The target is a PilZ domain-containing protein from Alphaproteobacteria.

Target sequence: MAGGAQLSVTDMRRSTRHPVDYPVIGEHRDRGDLRLHVCNISAHGFMVDEVPELARGDRVIIRLPIVGRIEAYCIWTTDDRAGFQFERIIRVDQFEDMIRELQPNPRLRRRS

Starting binder sequence: SPELTPAQQELVLEFFAVELERLVRKGMSPEEAARKIRAHGPGLDPENLERFFREFVRRRAAQ

The predicted pose of the binder on its target:
Amino acid sequence: MAGGAQLSVTDMRRSTRHPVDYPVIGEHRDRGDLRLHVCNISAHGFMVDEVPELARGDRVIIRLPIVGRIEAYCIWTTDDRAGFQFERIIRVDQFEDMIRELQPNPRLRRRS
Amino acid sequence: SPELTPAQQELVLEFFAVELERLVRKGMSPEEAARKIRAHGPGLDPENLERFFREFVRRRAAQ
């Protein structure tokens, strides 16, 4: 897909996923602040691999570099993983800047 | 709603790919990894889900 044009809101950034190592506080309405570890992220959502019990439909607010506070909904879980959809698709320019902050060392990106 | 939209289904399949890769990297067979993750697929189109897992297993068998 072309990199500079918005070919489709869902196509361009959904297929581009970035491994990350981002511990973050997730604000949960009923359980308070949760310690989450974001291990993979795209413009559409993220996956955590350190989870308290979460279920589909659970909502958290996390803070991301550049993007700020954003709400996300759990749409998939296993015993020890959870996948979230952001309430909105992150704009491509913000997403690129955010990834630069989340992956400051290219050598680590290549290994992870 | 318990039903996933087409866009949500695509995102869940992306999560599946990430988790399957991790399980296989930890030493689980592709077939066992697919079986484990399939249990967490409610709300997905069954035909798309089975095609996804078939391709995953096929690609790993070719390696």
């Amino acid at each position: 897909m072309a990199g500079g044009a918005q070919l489709s809101v869902t196509d361009m950034r959904r297929s581009t996923r970035h491994p990350v190592d981002y511990p973050v506080i997730g604000e949960h309405r009923d359980r308070g602040d949760l310690r989450l570890h974001v291990c993979n992220i795209s413009a559409h959502g993220f996956m955590v691999d350190e989870v308290p019990e979460l279920a589909r439909g659970d909502r958290v607010i996390i803070r991301l570099p550049i993007v700020g506070r954003i709400e996300a909904y759990c749409i998939w879980t296993t015993d020890d993983r959870a996948g979230f959809q952001f309430e909105r698709i992150i704009r491509v320019d913000q997403f690129e800047d955010m990834i630069r902050e989340l992956q400051p060392n290219p050598r680590l990106r290549r290994r992870s | 709603s318990p039903e996933l939209t087409p866009a949500q289904q695509e995102l869940v399949l992306e999560f599946f790919a990430v988790e399957l890769e991790r399980l296989v990297r930890k030493g689980m067979s592709p077939e066992e990894a697919a079986r484990k993750i399939r249990a967490h697929g409610p709300g997905l189109d069954p035909e798309n889900l089975e095609r996804f897992f078939r391709e995953f297993v096929r690609r790993r068998a070719a390696q």

All structures, and all gains, losses and neutral effects described here, are computational estimates rather than measurements.

Trial 1 introduces F16L in the binder's first helix, where F16 packs against target W76. The F16L variant is predicted to gain affinity and becomes the working design. L16 rests against the same tryptophan, so the list of contacts does not account for the gain. A smaller, still hydrophobic side chain may simply fit more easily beside the indole ring.

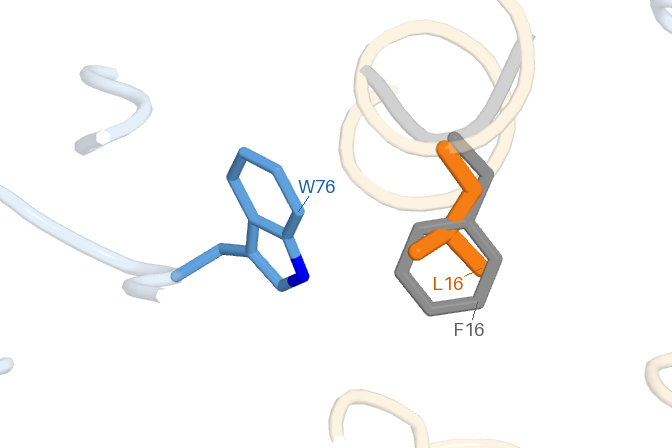
F16L beside target W76, with the old binder laid onto the new pose, the old side chain in gray, the new one in orange and the target residue in blue. These views use one predicted model apiece and draw its polar contacts as dashes; the text counts only contacts that most of the models share.

Trial 2 tests Q8L. Binder Q8, near the start of helix 1, lies against target I75 and hydrogen-bonds to target Q85. The prediction flags a large loss of affinity, and Q8 is retained. The variant cannot be placed on the target with confidence, so its contacts are unknown. Leucine has no side-chain donor or acceptor, and the missing bond to Q85 is a plausible contributor.

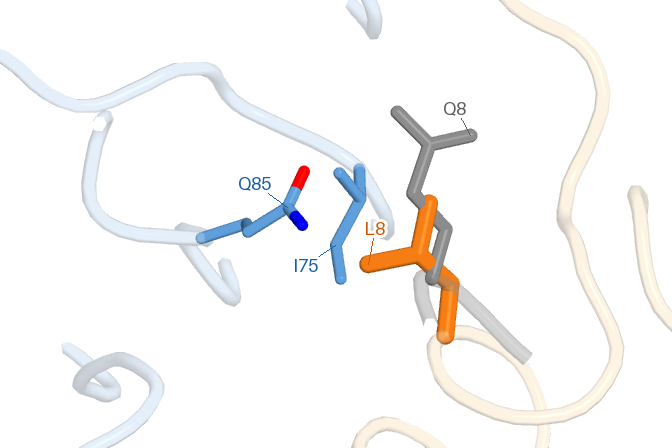
Q8L with target I75 and Q85.

Trial 3 makes the binder loop mutation P42E. The backbone of P42 hydrogen-bonds to target R56 in the starting model, but the residue has no consistent target contact in the working design. With P42E, affinity is expected to increase, and the mutation is carried forward. E42 only grazes R56. A negative charge near that arginine may be favorable, or removing proline may relax the loop, but so slight a contact settles neither explanation.

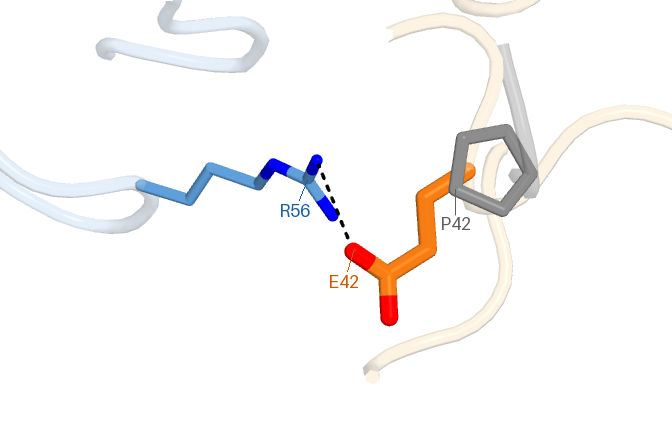
P42E with target R56.

Trial 4 examines L13M, at a helix 1 position that makes no stable contact with the target. Predicted recognition of the target is essentially intact, and the working design keeps L13. M13 also fails to engage the target, consistent with a conservative exchange outside the binding surface.

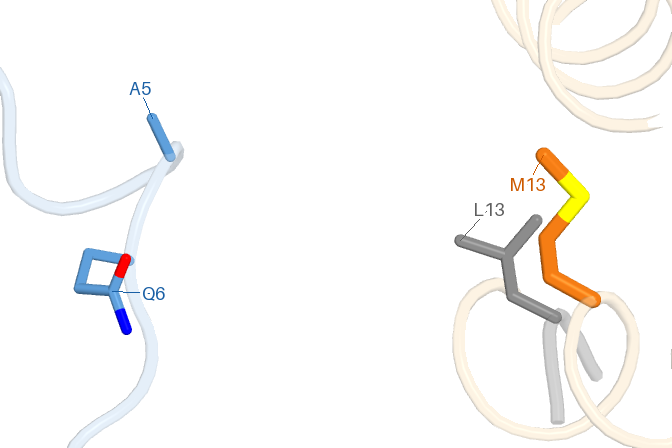
L13M with target A5 and Q6.

Trial 5 introduces H40A in helix 2. Binder H40 packs against target T78 and forms a backbone hydrogen bond to target W76. The mutation is computed to be neutral for binding and is not adopted. The pose shifts, and A40 lies against W76 instead of T78 while the backbone bond persists. That bond does not require an imidazole, which may explain why the side chain can be shortened here.

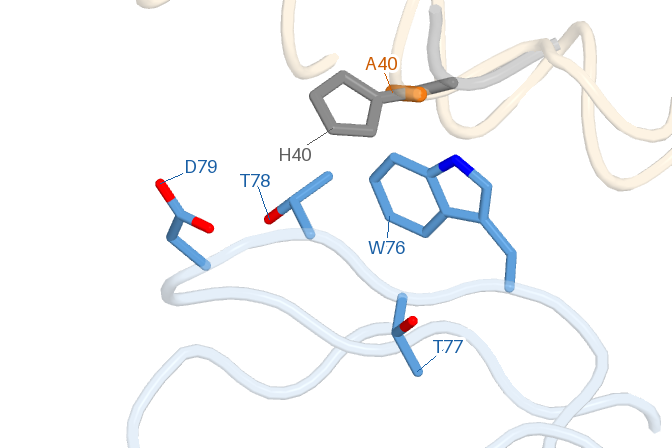
H40A with target W76, T77, T78 and D79.

Trial 6 combines P6I and F15I in helix 1. Binder P6 has no lasting target contact, whereas F15 sits among target F46, M47, I75, W76, G83 and F84. The double variant is predicted to bind far less tightly than the working design and is discarded. No reliable pose is obtained. The extensive packing of F15 makes its replacement the likelier cause, although this trial cannot separate the two mutations.

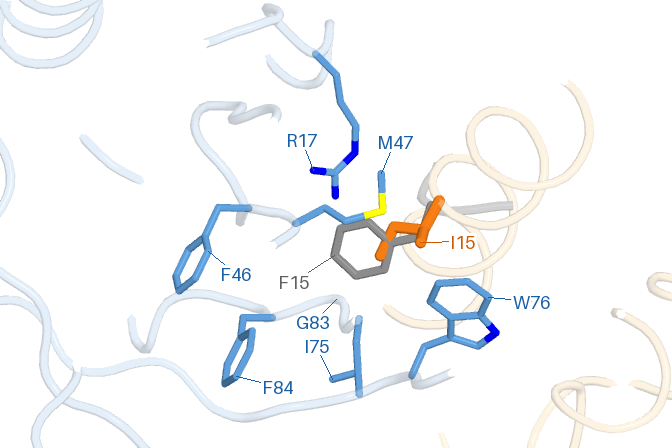
F15I with target R17, F46, M47, I75, W76, G83 and F84.

Trial 7 tests R59K in helix 3, where binder R59 does not consistently reach the target. The R59K variant keeps roughly the same predicted affinity, and the working design is unchanged. Although the pose moves, K59 likewise finds no regular partner on the target. Preserving a positive charge away from the interface probably alters little.

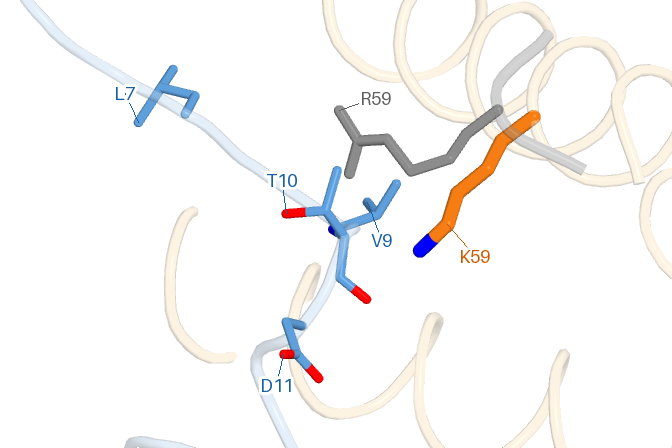
R59K with target L7, V9, T10 and D11.

Trial 8 pairs P6Q with R22Q. Binder P6 remains free of stable target contacts, while R22, toward the far end of helix 1, packs against target R81 and brings two positive charges together. The prediction indicates a gain in affinity, and both mutations enter the working design. Q22 hydrogen-bonds to R81, and Q6 does not engage the target. The pose also shifts, and binder F15 loses contact with target F84. Exchanging charge repulsion for a hydrogen bond is an attractive explanation, but neither mutation is tested alone, so the gain belongs to the pair.

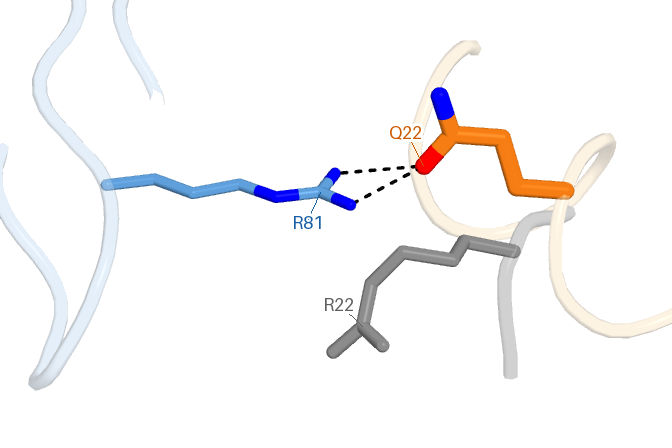
R22Q with target R81.

Trial 9 introduces L11R. Binder L11, one helical turn from Q8, packs against target H44, I75 and Q85. With this mutation, modelled affinity decreases, and L11 stays. R11 still touches H44 and I75 but not Q85, and the neighboring hydrogen bond from binder Q8 to Q85 disappears. A long, charged side chain seems to fit poorly here and to disturb the adjacent polar contact.

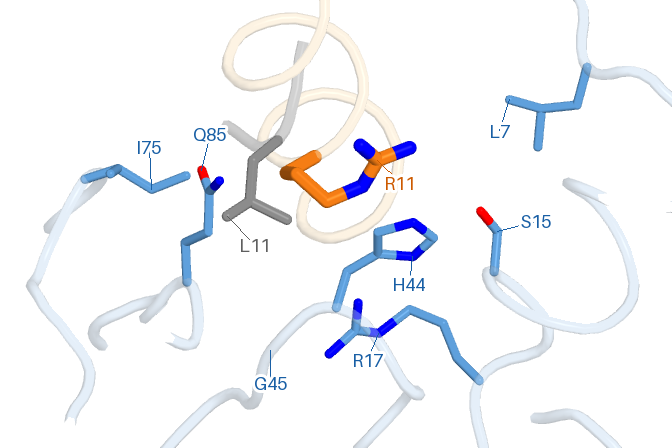
L11R with target L7, S15, R17, H44, G45, I75 and Q85.

Trial 10 reverses a charge with E3K, in the binder's N-terminal loop, where E3 only brushes target R56. Recognition of the target is predicted to be about the same, and E3 is kept. K3 has no persistent target contact. Tolerance of the opposite charge suggests that the marginal contact between E3 and R56 contributes little.

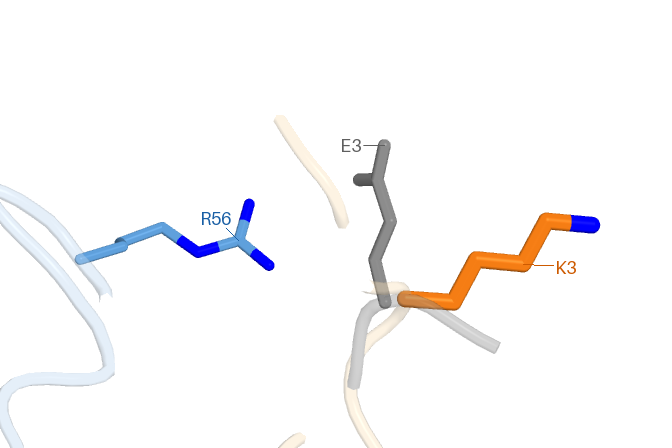
E3K with target R56, with the old binder laid onto the new pose.

Trial 11 tests L16Q at the binder leucine that rests on target W76. The mutation is a predicted downgrade to binding and is not carried forward. Q16 still lies against W76. Elsewhere, binder E42 gains a salt bridge to target R56, while binder E19 comes close to the like-charged target D80. A polar amide is probably a poorer partner than leucine for the indole ring, and the new repulsion may add to the cost.

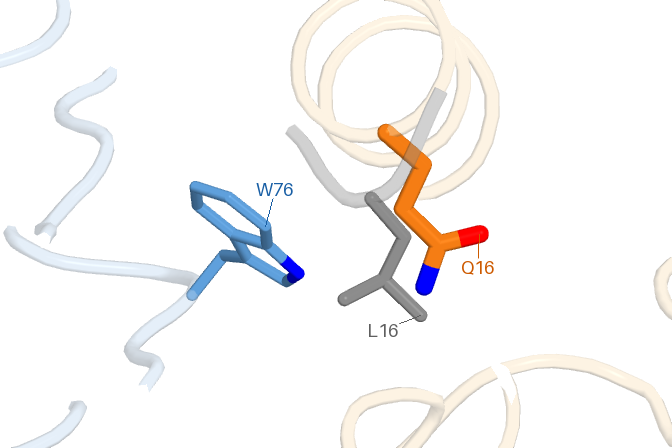
L16Q with target W76.

Trial 12 makes the mutation L11N, replacing the binder leucine that contacts target H44, I75 and Q85. This variant is expected to bind less tightly than the working design, which keeps L11. N11 retains only the contact with I75, and binder Q8 again loses its hydrogen bond to Q85. Since a long charged residue and a short polar one both fall short, leucine probably supplies a hydrophobic shape that fills this site and helps hold Q8 in place.

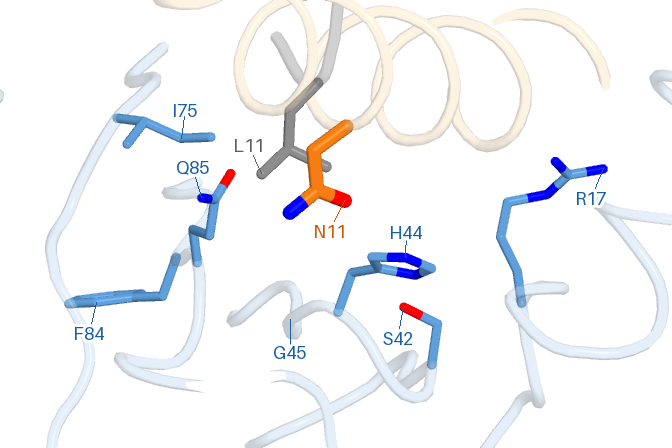
L11N with target R17, S42, H44, G45, I75, F84 and Q85.

Trial 13 introduces L16F, restoring the starting residue where binder L16 packs against target W76. The L16F variant loses a great deal of predicted affinity, and L16 is retained. F16 still contacts W76, but the pose shifts, binder E19 no longer packs against W76, and binder Q22 loses its hydrogen bond to target R81. The larger ring may displace this part of helix 1. The result agrees in direction with trial 1, and with trial 11 it suggests that position 16 needs both hydrophobicity and moderate size.

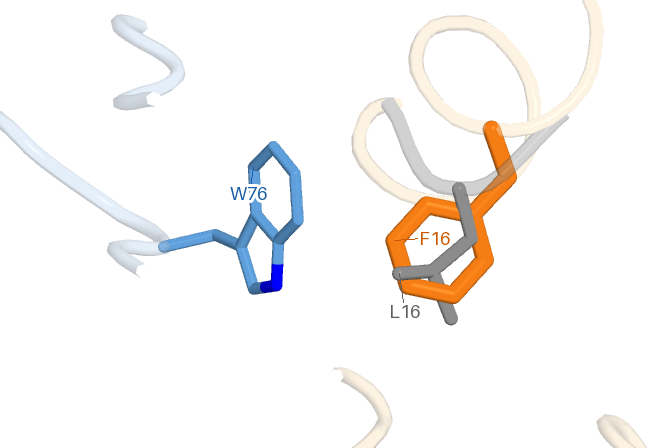
L16F with target W76.

Trial 14 combines L16F with H40A. Binder L16 lies on target W76, and H40 bonds to W76 through its backbone while packing against target T78. A large loss of affinity is flagged by the prediction, and neither mutation is adopted. F16 and A40 both pack against W76, but the backbone hydrogen bond is gone. Binder F15 loses target I75 and gains target G45, and binder E19 again loses W76. L16F alone is similarly costly and H40A alone is neutral in an earlier design, so the phenylalanine probably dominates, and the smaller residue at position 40 does not compensate for it.

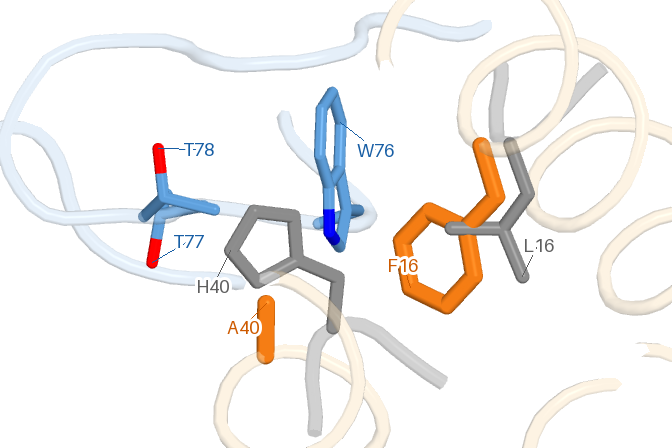
H40A and L16F with target W76, T77 and T78.

Trial 15 tests F15I alone. In the working design, binder F15 is surrounded by target F46, M47, I75, W76 and G83. With F15I, affinity is expected to fall sharply, and F15 is kept. As in trial 6, the complex cannot be modelled with confidence, so this mutation could account for that earlier loss without P6I. Isoleucine is hydrophobic, but it is shorter and β-branched, and probably cannot fill the space occupied by the flat aromatic ring.

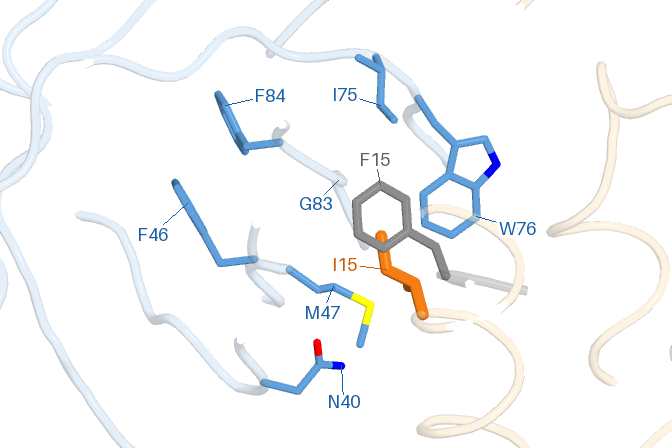
F15I with target N40, F46, M47, I75, W76, G83 and F84.

Trial 16 introduces Q8H, where binder Q8 packs against target I75 and hydrogen-bonds to target Q85. Predicted recognition of the target is much poorer, and Q8 remains. H8 preserves a hydrogen bond to Q85 but no longer packs against I75, and the salt bridge between binder E14 and target R17 is lost. Hydrogen bonding alone is therefore apparently insufficient. Taken with Q8L, this suggests that the site depends on glutamine's combination of a flexible aliphatic stem and a polar tip.

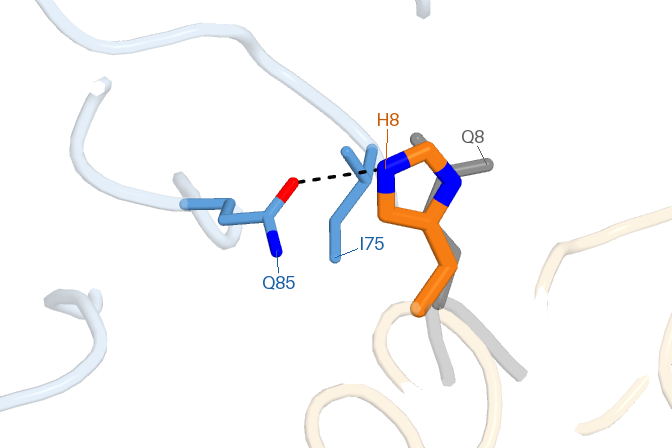
Q8H with target I75 and Q85.

The best design overall is the working design established in trial 8, which carries P6Q, F16L, R22Q and P42E. It is predicted to bind far better than the starting design, and its interface is modelled with confidence.

Final binder sequence: SPELTQAQQELVLEFLAVELEQLVRKGMSPEEAARKIRAHGEGLDPENLERFFREFVRRRAAQ

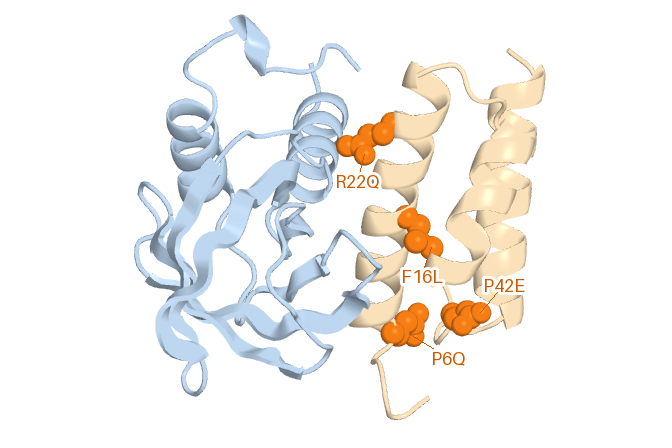
The final complex, with the target in pale blue, the binder in pale orange and the side chains that differ from the start as orange spheres.

For this target, the predictions favor a binder that lays one helix across the strands bearing target M47, I75, W76 and Q85. At its center, binder position 15 favors phenylalanine, and isoleucine is no substitute. Position 11 favors leucine over arginine or asparagine. Position 16 favors a medium-sized aliphatic residue against target W76, rather than phenylalanine or glutamine. Position 8 favors glutamine, which engages both target I75 and Q85, and tolerates neither leucine nor histidine. Binder V12 and V18 extend the packing, and E14 and E19 form salt bridges with target R17 and R81, although none of these is mutated.

Near target R81, the predictions are consistent with choosing a neutral hydrogen-bonding residue at binder position 22 and avoiding a positive charge, with the caveat that R22Q is tested only alongside P6Q. They also favor glutamate over proline at position 42, near target R56, for reasons that remain uncertain. Position 40 contributes a backbone bond to target W76 and accepts alanine when position 16 is leucine, while the mutations tried at positions 3, 13 and 59 make little predicted difference.